The target is a DUF5329 domain-containing protein. Its binding site spans a helical face rich in charged side chains, together with neighbouring strands and loops.

Target sequence: MQKMILPALLLSVFTSAQAITPQADGEVQQLLSFVGKSQCTFIRSGSSYSAKEAQDHLSMKYGKAKDKISSSEDFINEVASKSYLTGKPYSVQCPKTSEQPAKNWLNTELKRLRGAQKS

The binder is a 124-residue nanobody with this starting sequence: QVQLQESGGGLVQAGGSLRLSCAASGRTVSRYDMGWFRQAPGKEREFVATVSPSGSDTVYADFVKGRFTLSRDNAKNMVYLQMNSLKPEDTAVYYCGAAKYGDLYNLASGYDYWGQGTQVTVSS

Predicted starting complex, target first:
């Protein structure tokens, strides 16, 4: 029996960015509100920013990235947790807690929001 | 309000050097990203370089790496672009920009304040 060697076909998968759903947009808006209402200090590129400054900044970044992401996880992972150009993580420091990655802090709140929606 | 004023442009022969300065006034920019962009006639504004508030992160466009050096002096509210080994293709108006959220951006839309520009002309 002759074994046919199939050539490896590299399929270019065209991934279309789907528009963010109303549910995911609502979660992002809740995360933005959570940032702005916090009593935390937001740290990026070695400088500290207020909660309102962080909210305004992340709202601007979301508006620019909205057609390139499809979920609130994408928002946290690609927009709200790291510098656009360098990929360096943002940090947050809240009262009586140590500085932590903004990614962890926002993921904790997203989980809380989704748990509250079920109750 | 932040006002930005560029200086140090001029005419130079290919292979020469210029040092551009950006003086900030009205407010300190020590918490801002500071960037340089350039625009040749009939083209969109093009990213050249940007630096974080502390100076710890600096990013250059690929076409200028190794030739240009960006620095800042927060005590003087100044930003500098040292431009070496200049080519005729570097001919443009150079603009200083400030971005208030500290997120290093290579797109003009990420910058909140702009200077009026300084002309750099490199003759062959």
């Amino acid at each position: 029996m002759q074994k046919m060697i199939l050539p490896a076909l590299l399929l270019s998968v065209f991934t279309s960015a789907q528009a963010i759903t109303p549910q995911a947009d609502g979660e992002v808006q809740q995360l933005l509100s959570f940032v702005g209402k916090s009593q935390c200090t937001f740290i990026r590129s070695g400088s500290s920013y207020s909660a309102k400054e962080a909210q305004d900044h992340l709202s601007m970044k979301y508006g620019k990235a909205k057609d390139k992401i499809s979920s609130s996880e994408d928002f946290i992972n690609e927009v709200a947790s790291k510098s656009y150009l360098t990929g360096k993580p943002y940090s947050v420091q809240c009262p009586k807690t140590s500085e932590q990655p903004a990614k962890n802090w926002l993921n904790t709140e997203l989980k809380r929001l989704r748990g509250a929606q079920k109750s | 309000q932040v006002q930005l004023q560029e200086s140090g442009g001029g005419l130079v022969q290919a292979g020469g050097s210029l040092r551009l300065s950006c003086a900030a006034s009205g407010r300190t920019v020590s918490r801002y990203d500071m960037g340089w962009f350039r625009q040749a006639p009939g083209k969109e504004r093009e990213f050249v370089a940007t630096v974080s508030p502390s100076g710890s992160d600096t990013v250059y466009a690929d076409f200028v790496k190794g030739r240009f050096t960006l620095s800042r002096d927060n005590a003087k509210n100044m930003v500098y672009l040292q431009m070496n080994s200049l080519k005729p293709e570097d001919t443009a108006v150079y603009y200083c920009g400030a971005a208030k959220y500290g997120d290093l951006y290579n797109l003009a839309s990420g910058y909140d304040y702009w200077g009026q520009g300084t002309q750099v002309t490199v003759s062959s």

Numbering is sequential along each chain and follows no antibody scheme. Every structure and effect on binding here comes from computation, not experiment. Each mutant is built from and compared with the reference, the best design so far, which is initially the starting nanobody.

In the binder's CDR3, G102 hydrogen-bonds through its backbone to target S45, and Y105 rests against target K64 and Y84. Does G102N with Y105L reduce binding to the target?

Result: Yes, it reduces predicted binding, and neither substitution is kept. The mutant has no reliably modelled pose, so contacts cannot explain the loss.

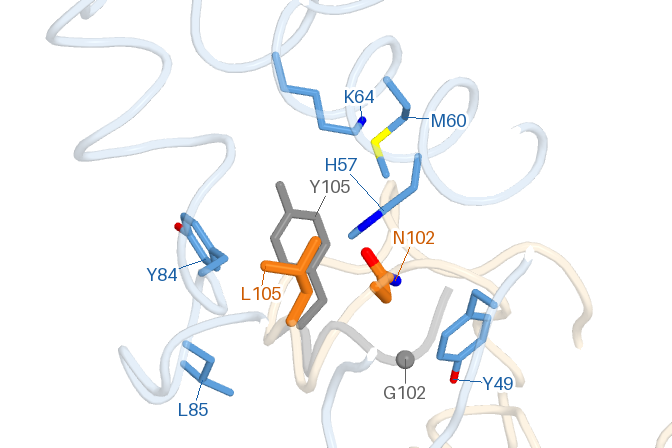
G102N and Y105L are overlaid on the reference pose near target M60, K64 and Y84, with old side chains gray, new ones orange and target residues blue. Throughout, dashed lines are the polar contacts of just the one model drawn; the text counts only contacts that most of the models share.

Binder Y101 lies against target E53, D56 and H57. Binder D103 touches target H57, forms a salt bridge with K61, and hydrogen-bonds to S83, Y90 and the Y84 backbone. Does Y101S with D103N compromise recognition of the target?

Result: Yes, predicted recognition is severely compromised, and the reference stands. No dependable pose emerges. Removing the charge from D103's polar network may be costly, but that effect cannot be separated from Y101S.

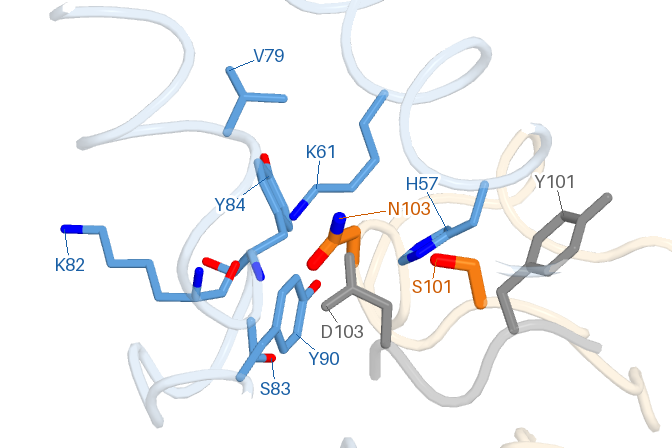
D103N and Y101S are overlaid on the reference pose near target H57, K61, S83 and Y90.

Binder Y101 meets the target helix at E53, D56 and H57, while the backbone of binder G102 bonds to target S45. Is binding lower or higher after Y101W with G102V?

Result: Lower, as computed, so the mutant is dropped. Both substitutions add bulk, but the pose is too uncertain to show whether crowding is responsible.

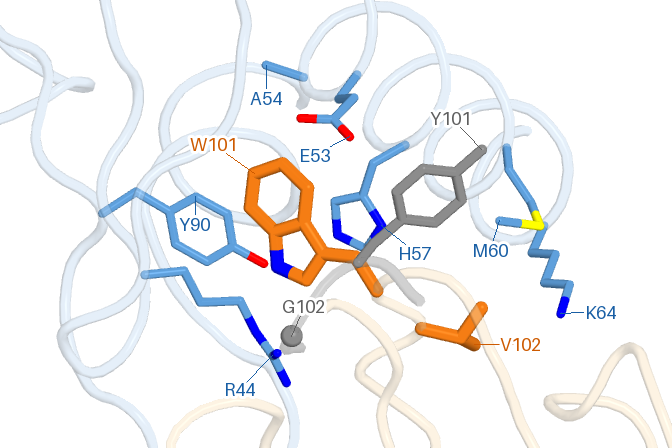
Y101W and G102V appear with target R44, E53, H57 and M60.

Binder Y101 covers target E53, D56 and H57, and binder D103 links target H57 and K61 to S83, Y84 and Y90. Would Y101L with D103S strengthen the binder's grip?

Result: No, the predicted grip is far weaker, and the reference is unchanged. The mutant cannot be placed with confidence. Serine lacks aspartate's charge and reach, which again suggests that D103 matters, although position 101 changes too.

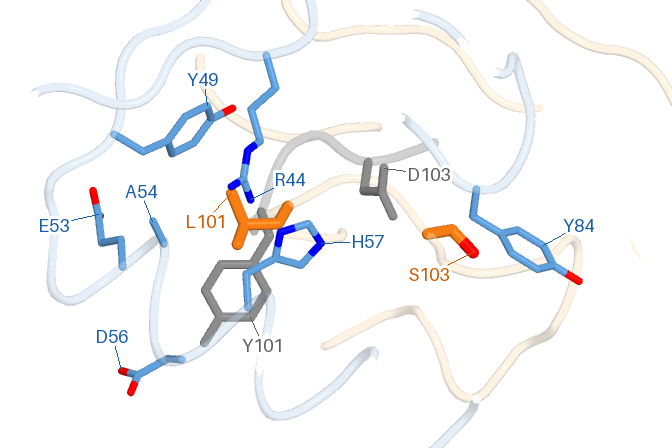
D103S and Y101L are overlaid on the reference pose near target E53, D56, H57 and Y84.

In CDR2, binder D57 forms a salt bridge with target K88. In CDR3, Y101 contacts target E53, D56 and H57, and binder S109 hydrogen-bonds to target K64. True or false: combining D57W, Y101Q and S109Y strengthens binding.

Result: False; predicted binding gets much weaker, and all three are discarded. Trading two small polar side chains for aromatics may sacrifice the bonds to the target's lysines, but there is no trustworthy pose to confirm it.

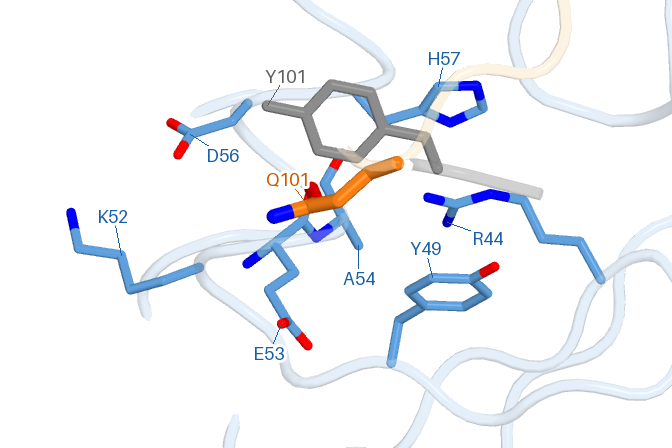
Y101Q appears with target E53, D56 and H57.

Binder P53, in CDR2, touches target S47. Binder Y101 leans on target E53, D56 and H57, and binder G102 makes its backbone bond to target S45. Does combining P53D, Y101N and G102L reduce binding?

Result: No, it greatly increases predicted binding, and this mutant becomes the reference. Binder D53 hydrogen-bonds to target S47 and Y49, N101 contacts target D56 and H57, and L102 reaches target M60 and K64. Binder S54 and S56 gain bonds to the target's S45 backbone. Binder D103 gains contact with target R44 but loses its K61 salt bridge, and binder R31 loses a backbone bond to target Y49.

Aspartate offers hydrogen-bond acceptors that proline's ring lacks, and leucine covers nonpolar surface that glycine cannot reach. Both plausibly help, though no single substitution can claim the gain.

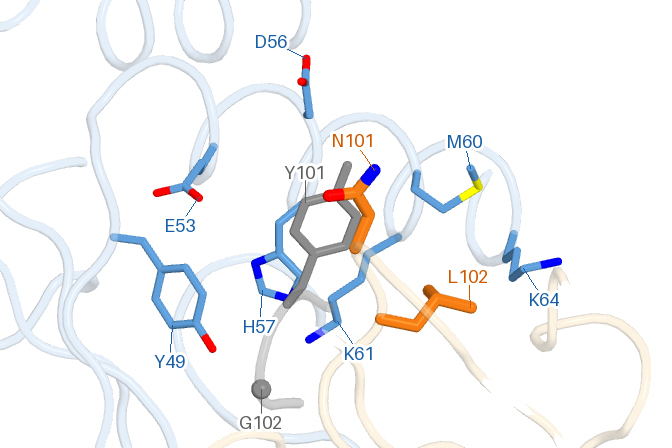
Y101N and G102L appear with target D56, H57, M60 and K64.

Binder N101 now sits against target D56 and H57, and binder N106, also in CDR3, against target L85. Does N101W with N106D compromise recognition?

Result: Yes, modelled recognition is compromised, and the pair is set aside. In a shifted pose, W101 contacts target R44, Y49 and A54 and hydrogen-bonds to H57 and Y90. Binder D106 has no lasting contact, L102 leaves target M60, and D103 loses target R44 and S45. Accommodating the large ring may cost more than it contributes.

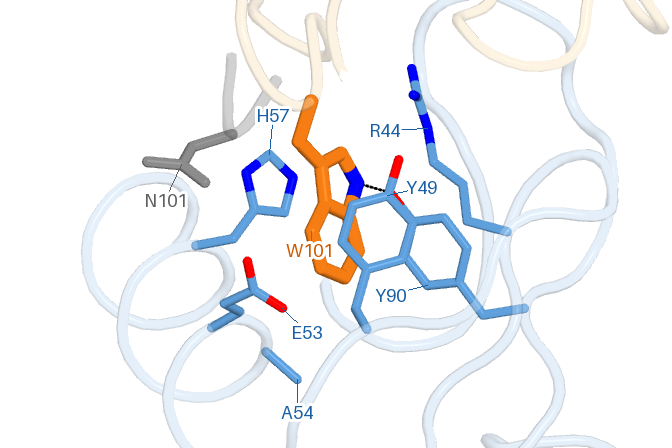
N101W appears near target R44, Y49, H57 and Y90, with the old binder overlaid on the new pose.

Binder S52, in CDR2, only grazes target S45. Binder L102 contacts target M60 and K64, and binder Y105 contacts target K64 and Y84. Is binding lower or higher after S52V, L102I and Y105H?

Result: Far lower in the prediction, so the reference stays. Binder V52 and H105 both settle on target L85, which binder N106 leaves, while I102 merely brushes target H57. Binder D33 and D53 gain salt bridges to target R44, but D103 loses target R44 and S45. Weaker coverage of target M60, K64 and Y84 probably contributes to the loss.

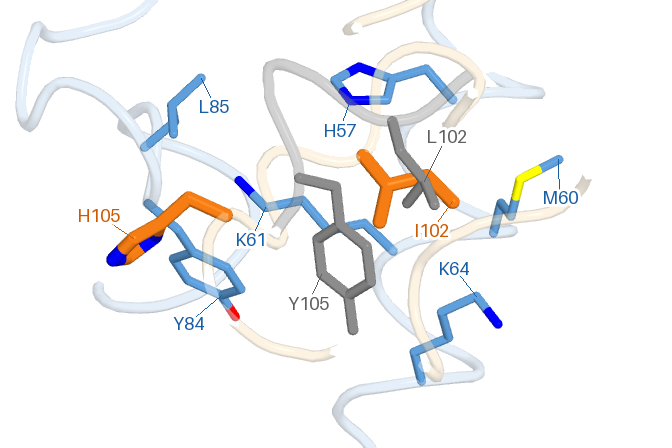
L102I and Y105H appear with target H57, M60, K64, Y84 and L85.

Binder N101 and L102 line the target helix, the first at D56 and H57, the second at M60 and K64. Would N101G with L102G strengthen the grip?

Result: No, the computed grip weakens sharply, and neither glycine is kept. Their backbones bond to target R44 and S45 instead. Binder D103 regains its salt bridge with target K61 but loses packing against R44 and Y90 and its S45 bond. The loop likely suffers from lost helix contacts and added flexibility.

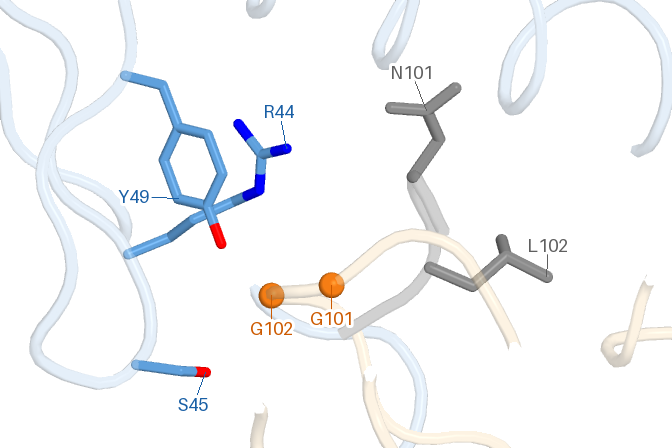
N101G and L102G appear near target R44, S45 and Y49, with the old binder overlaid on the new pose.

In CDR2, binder T50 skims target L85, and binder D53 hydrogen-bonds to target S47 and Y49. Binder N106 rests on target L85. True or false: combining T50N, D53G and N106S strengthens binding.

Result: False; binding is predicted to be far weaker, and the reference holds. No reliable pose is found. Glycine cannot make aspartate's side-chain bonds, a plausible cost, though the other substitutions may share the blame.

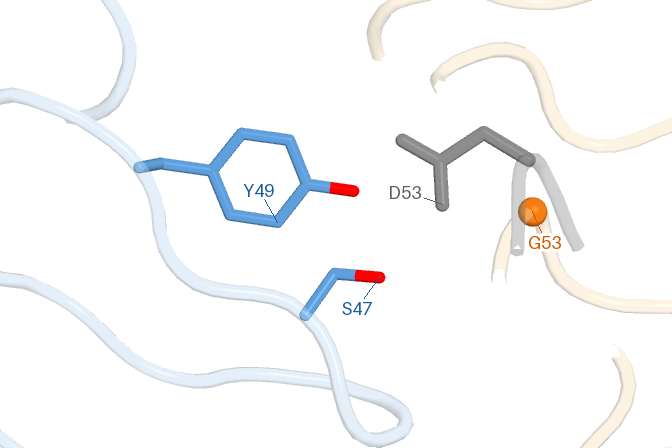
D53G appears with target S47 and Y49.

Binder L102 lies against target M60 and K64, and binder N106 against target L85. Does L102K with N106D reduce binding?

Result: No, it increases predicted binding, giving a new reference. Binder K102 keeps the contact with target M60 and adds a backbone hydrogen bond to H57. Binder D106 stays on target L85 and hydrogen-bonds to Y84. Lysine's long hydrocarbon stem can apparently stand in for leucine. N106D also occurs in a losing mutant, alongside N101W, so its own contribution is unclear.

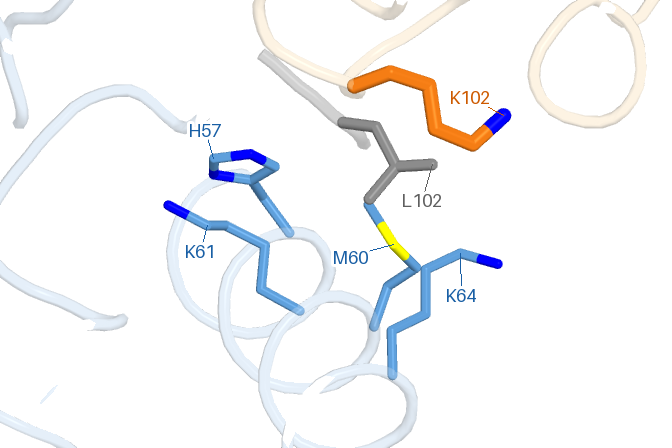
L102K appears with target H57, M60, K61 and K64.

Binder A99 and G110, both in CDR3, make no consistent contact with the target. Does A99M with G110E compromise recognition?

Result: No, predicted recognition improves, and both substitutions join the reference. Binder E110 forms a salt bridge with target K64, while M99 still has no steady partner. The new charge pair is the likeliest explanation, though an indirect effect of M99 is possible. The gain comes despite lost packing of D103 against target Y90 and Y105 against target K64, and the loss of D106's bond to target Y84.

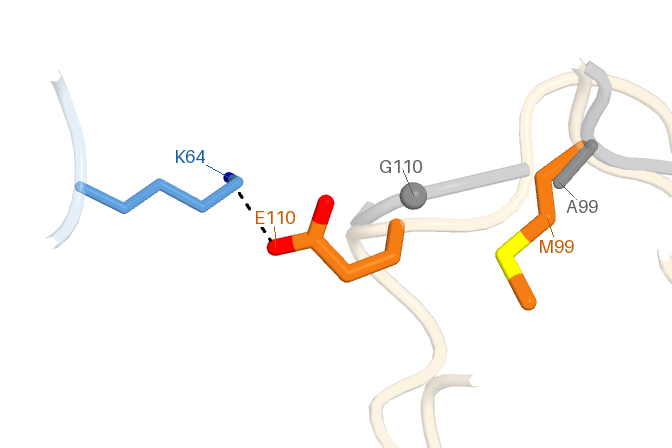
G110E and A99M appear with target K64.

Binder S52 makes only glancing contact with target S45, and binder L104, in CDR3, nestles against target L85. Is binding lower or higher after S52R with L104I?

Result: Much lower, as modelled, so the pair is rejected. Arginine adds bulk and isoleucine branches closer to the backbone, but without a dependable pose the cause remains open.

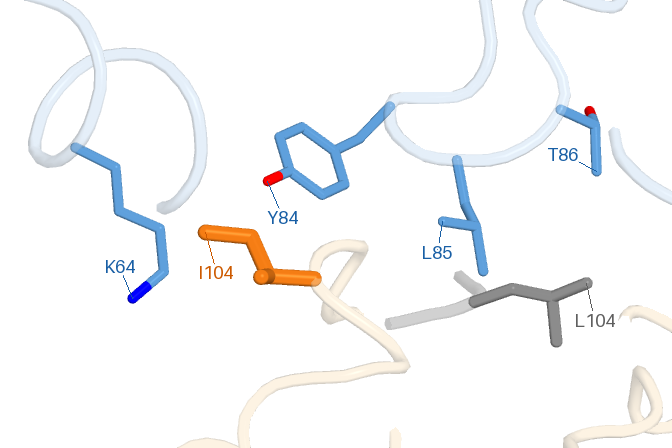
L104I is overlaid on the reference pose near target Y84, L85 and T86.

Binder D57 hydrogen-bonds to target S45 and forms a salt bridge with K88. In this reference, binder N101 hydrogen-bonds to target R44 and the E53 backbone. Would D57S with N101W strengthen the grip?

Result: No, the expected grip is far weaker, and the reference remains. Binder S57 contacts only target T86. Binder W101 spreads across target F42, R44, Y49, E53, A54, H57 and Y90, but the pose shifts. Binder S54 and S56 lose their bonds to target S45, and K102 loses its bond to target H57. Extensive tryptophan packing seems a poor trade for these bonds and the salt bridge.

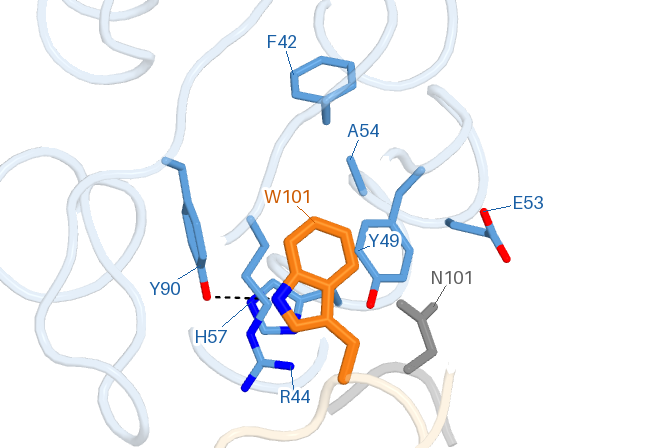
N101W appears with target F42, R44, Y49, H57 and Y90.

Binder N101 bonds to target R44 and the E53 backbone, while binder L104 makes a nonpolar contact with target L85. True or false: N101L with L104N strengthens binding.

Result: False; predicted binding falls steeply, and neither is kept. Binder L101 contacts target Y49 and H57, bonding to the latter through its backbone, while N104 scarcely reaches target K64 and Y84. Binder K102 loses its bond to target H57. The swap probably removes useful polar bonds at 101 and nonpolar packing at 104.

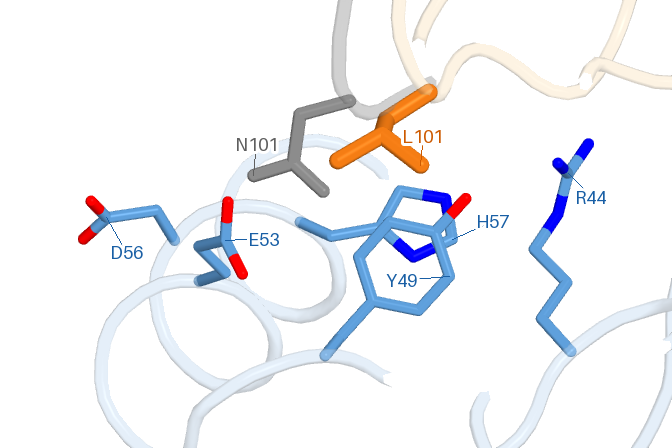
N101L appears with target R44, Y49, E53 and H57.

The best design overall carries P53D, A99M, Y101N, G102K, N106D and G110E. It has a confidently modelled interface and is predicted to bind far better than the start.

Final sequence: QVQLQESGGGLVQAGGSLRLSCAASGRTVSRYDMGWFRQAPGKEREFVATVSDSGSDTVYADFVKGRFTLSRDNAKNMVYLQMNSLKPEDTAVYYCGAMKNKDLYDLASEYDYWGQGTQVTVSS

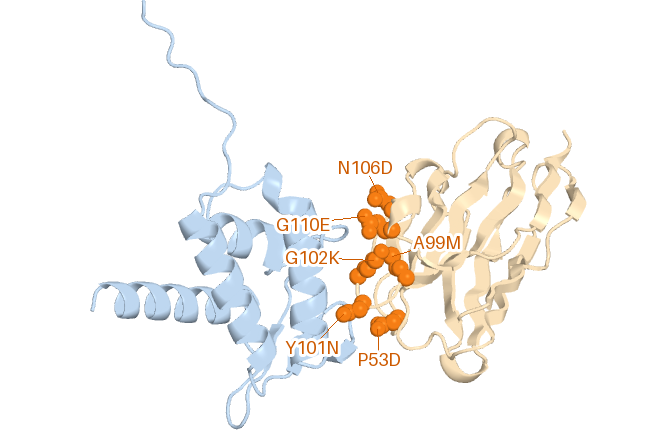
The final complex shows the target in pale blue and the binder in pale orange, with side chains that differ from the start as orange spheres.

The predictions favor a binder that meets this target with a polar network beside a nonpolar patch. In CDR1, R31 pairs with target E53. In CDR2, they favor aspartate at 53 for target S47 and Y49, serines at 54 and 56 for the target's S45 backbone, and aspartate at 57 for target K88.

In CDR3, they favor asparagine at 101, a long side chain such as lysine or leucine at 102 for target M60, aspartate at 103 for target S45, S83 and Y90, and glutamate at 110 for target K64. Binder V59, L104 and D106 surround target L85, while binder Y105 covers target Y84.

They disfavor mutants with tryptophan or leucine at 101, valine or isoleucine at 102, glycines at both, or replacements for binder D53, D57, D103, L104 or Y105. Because substitutions always come in combination here, each preference is an inference. More broadly, the predictions disfavor extra packing that shifts the pose and breaks established hydrogen bonds.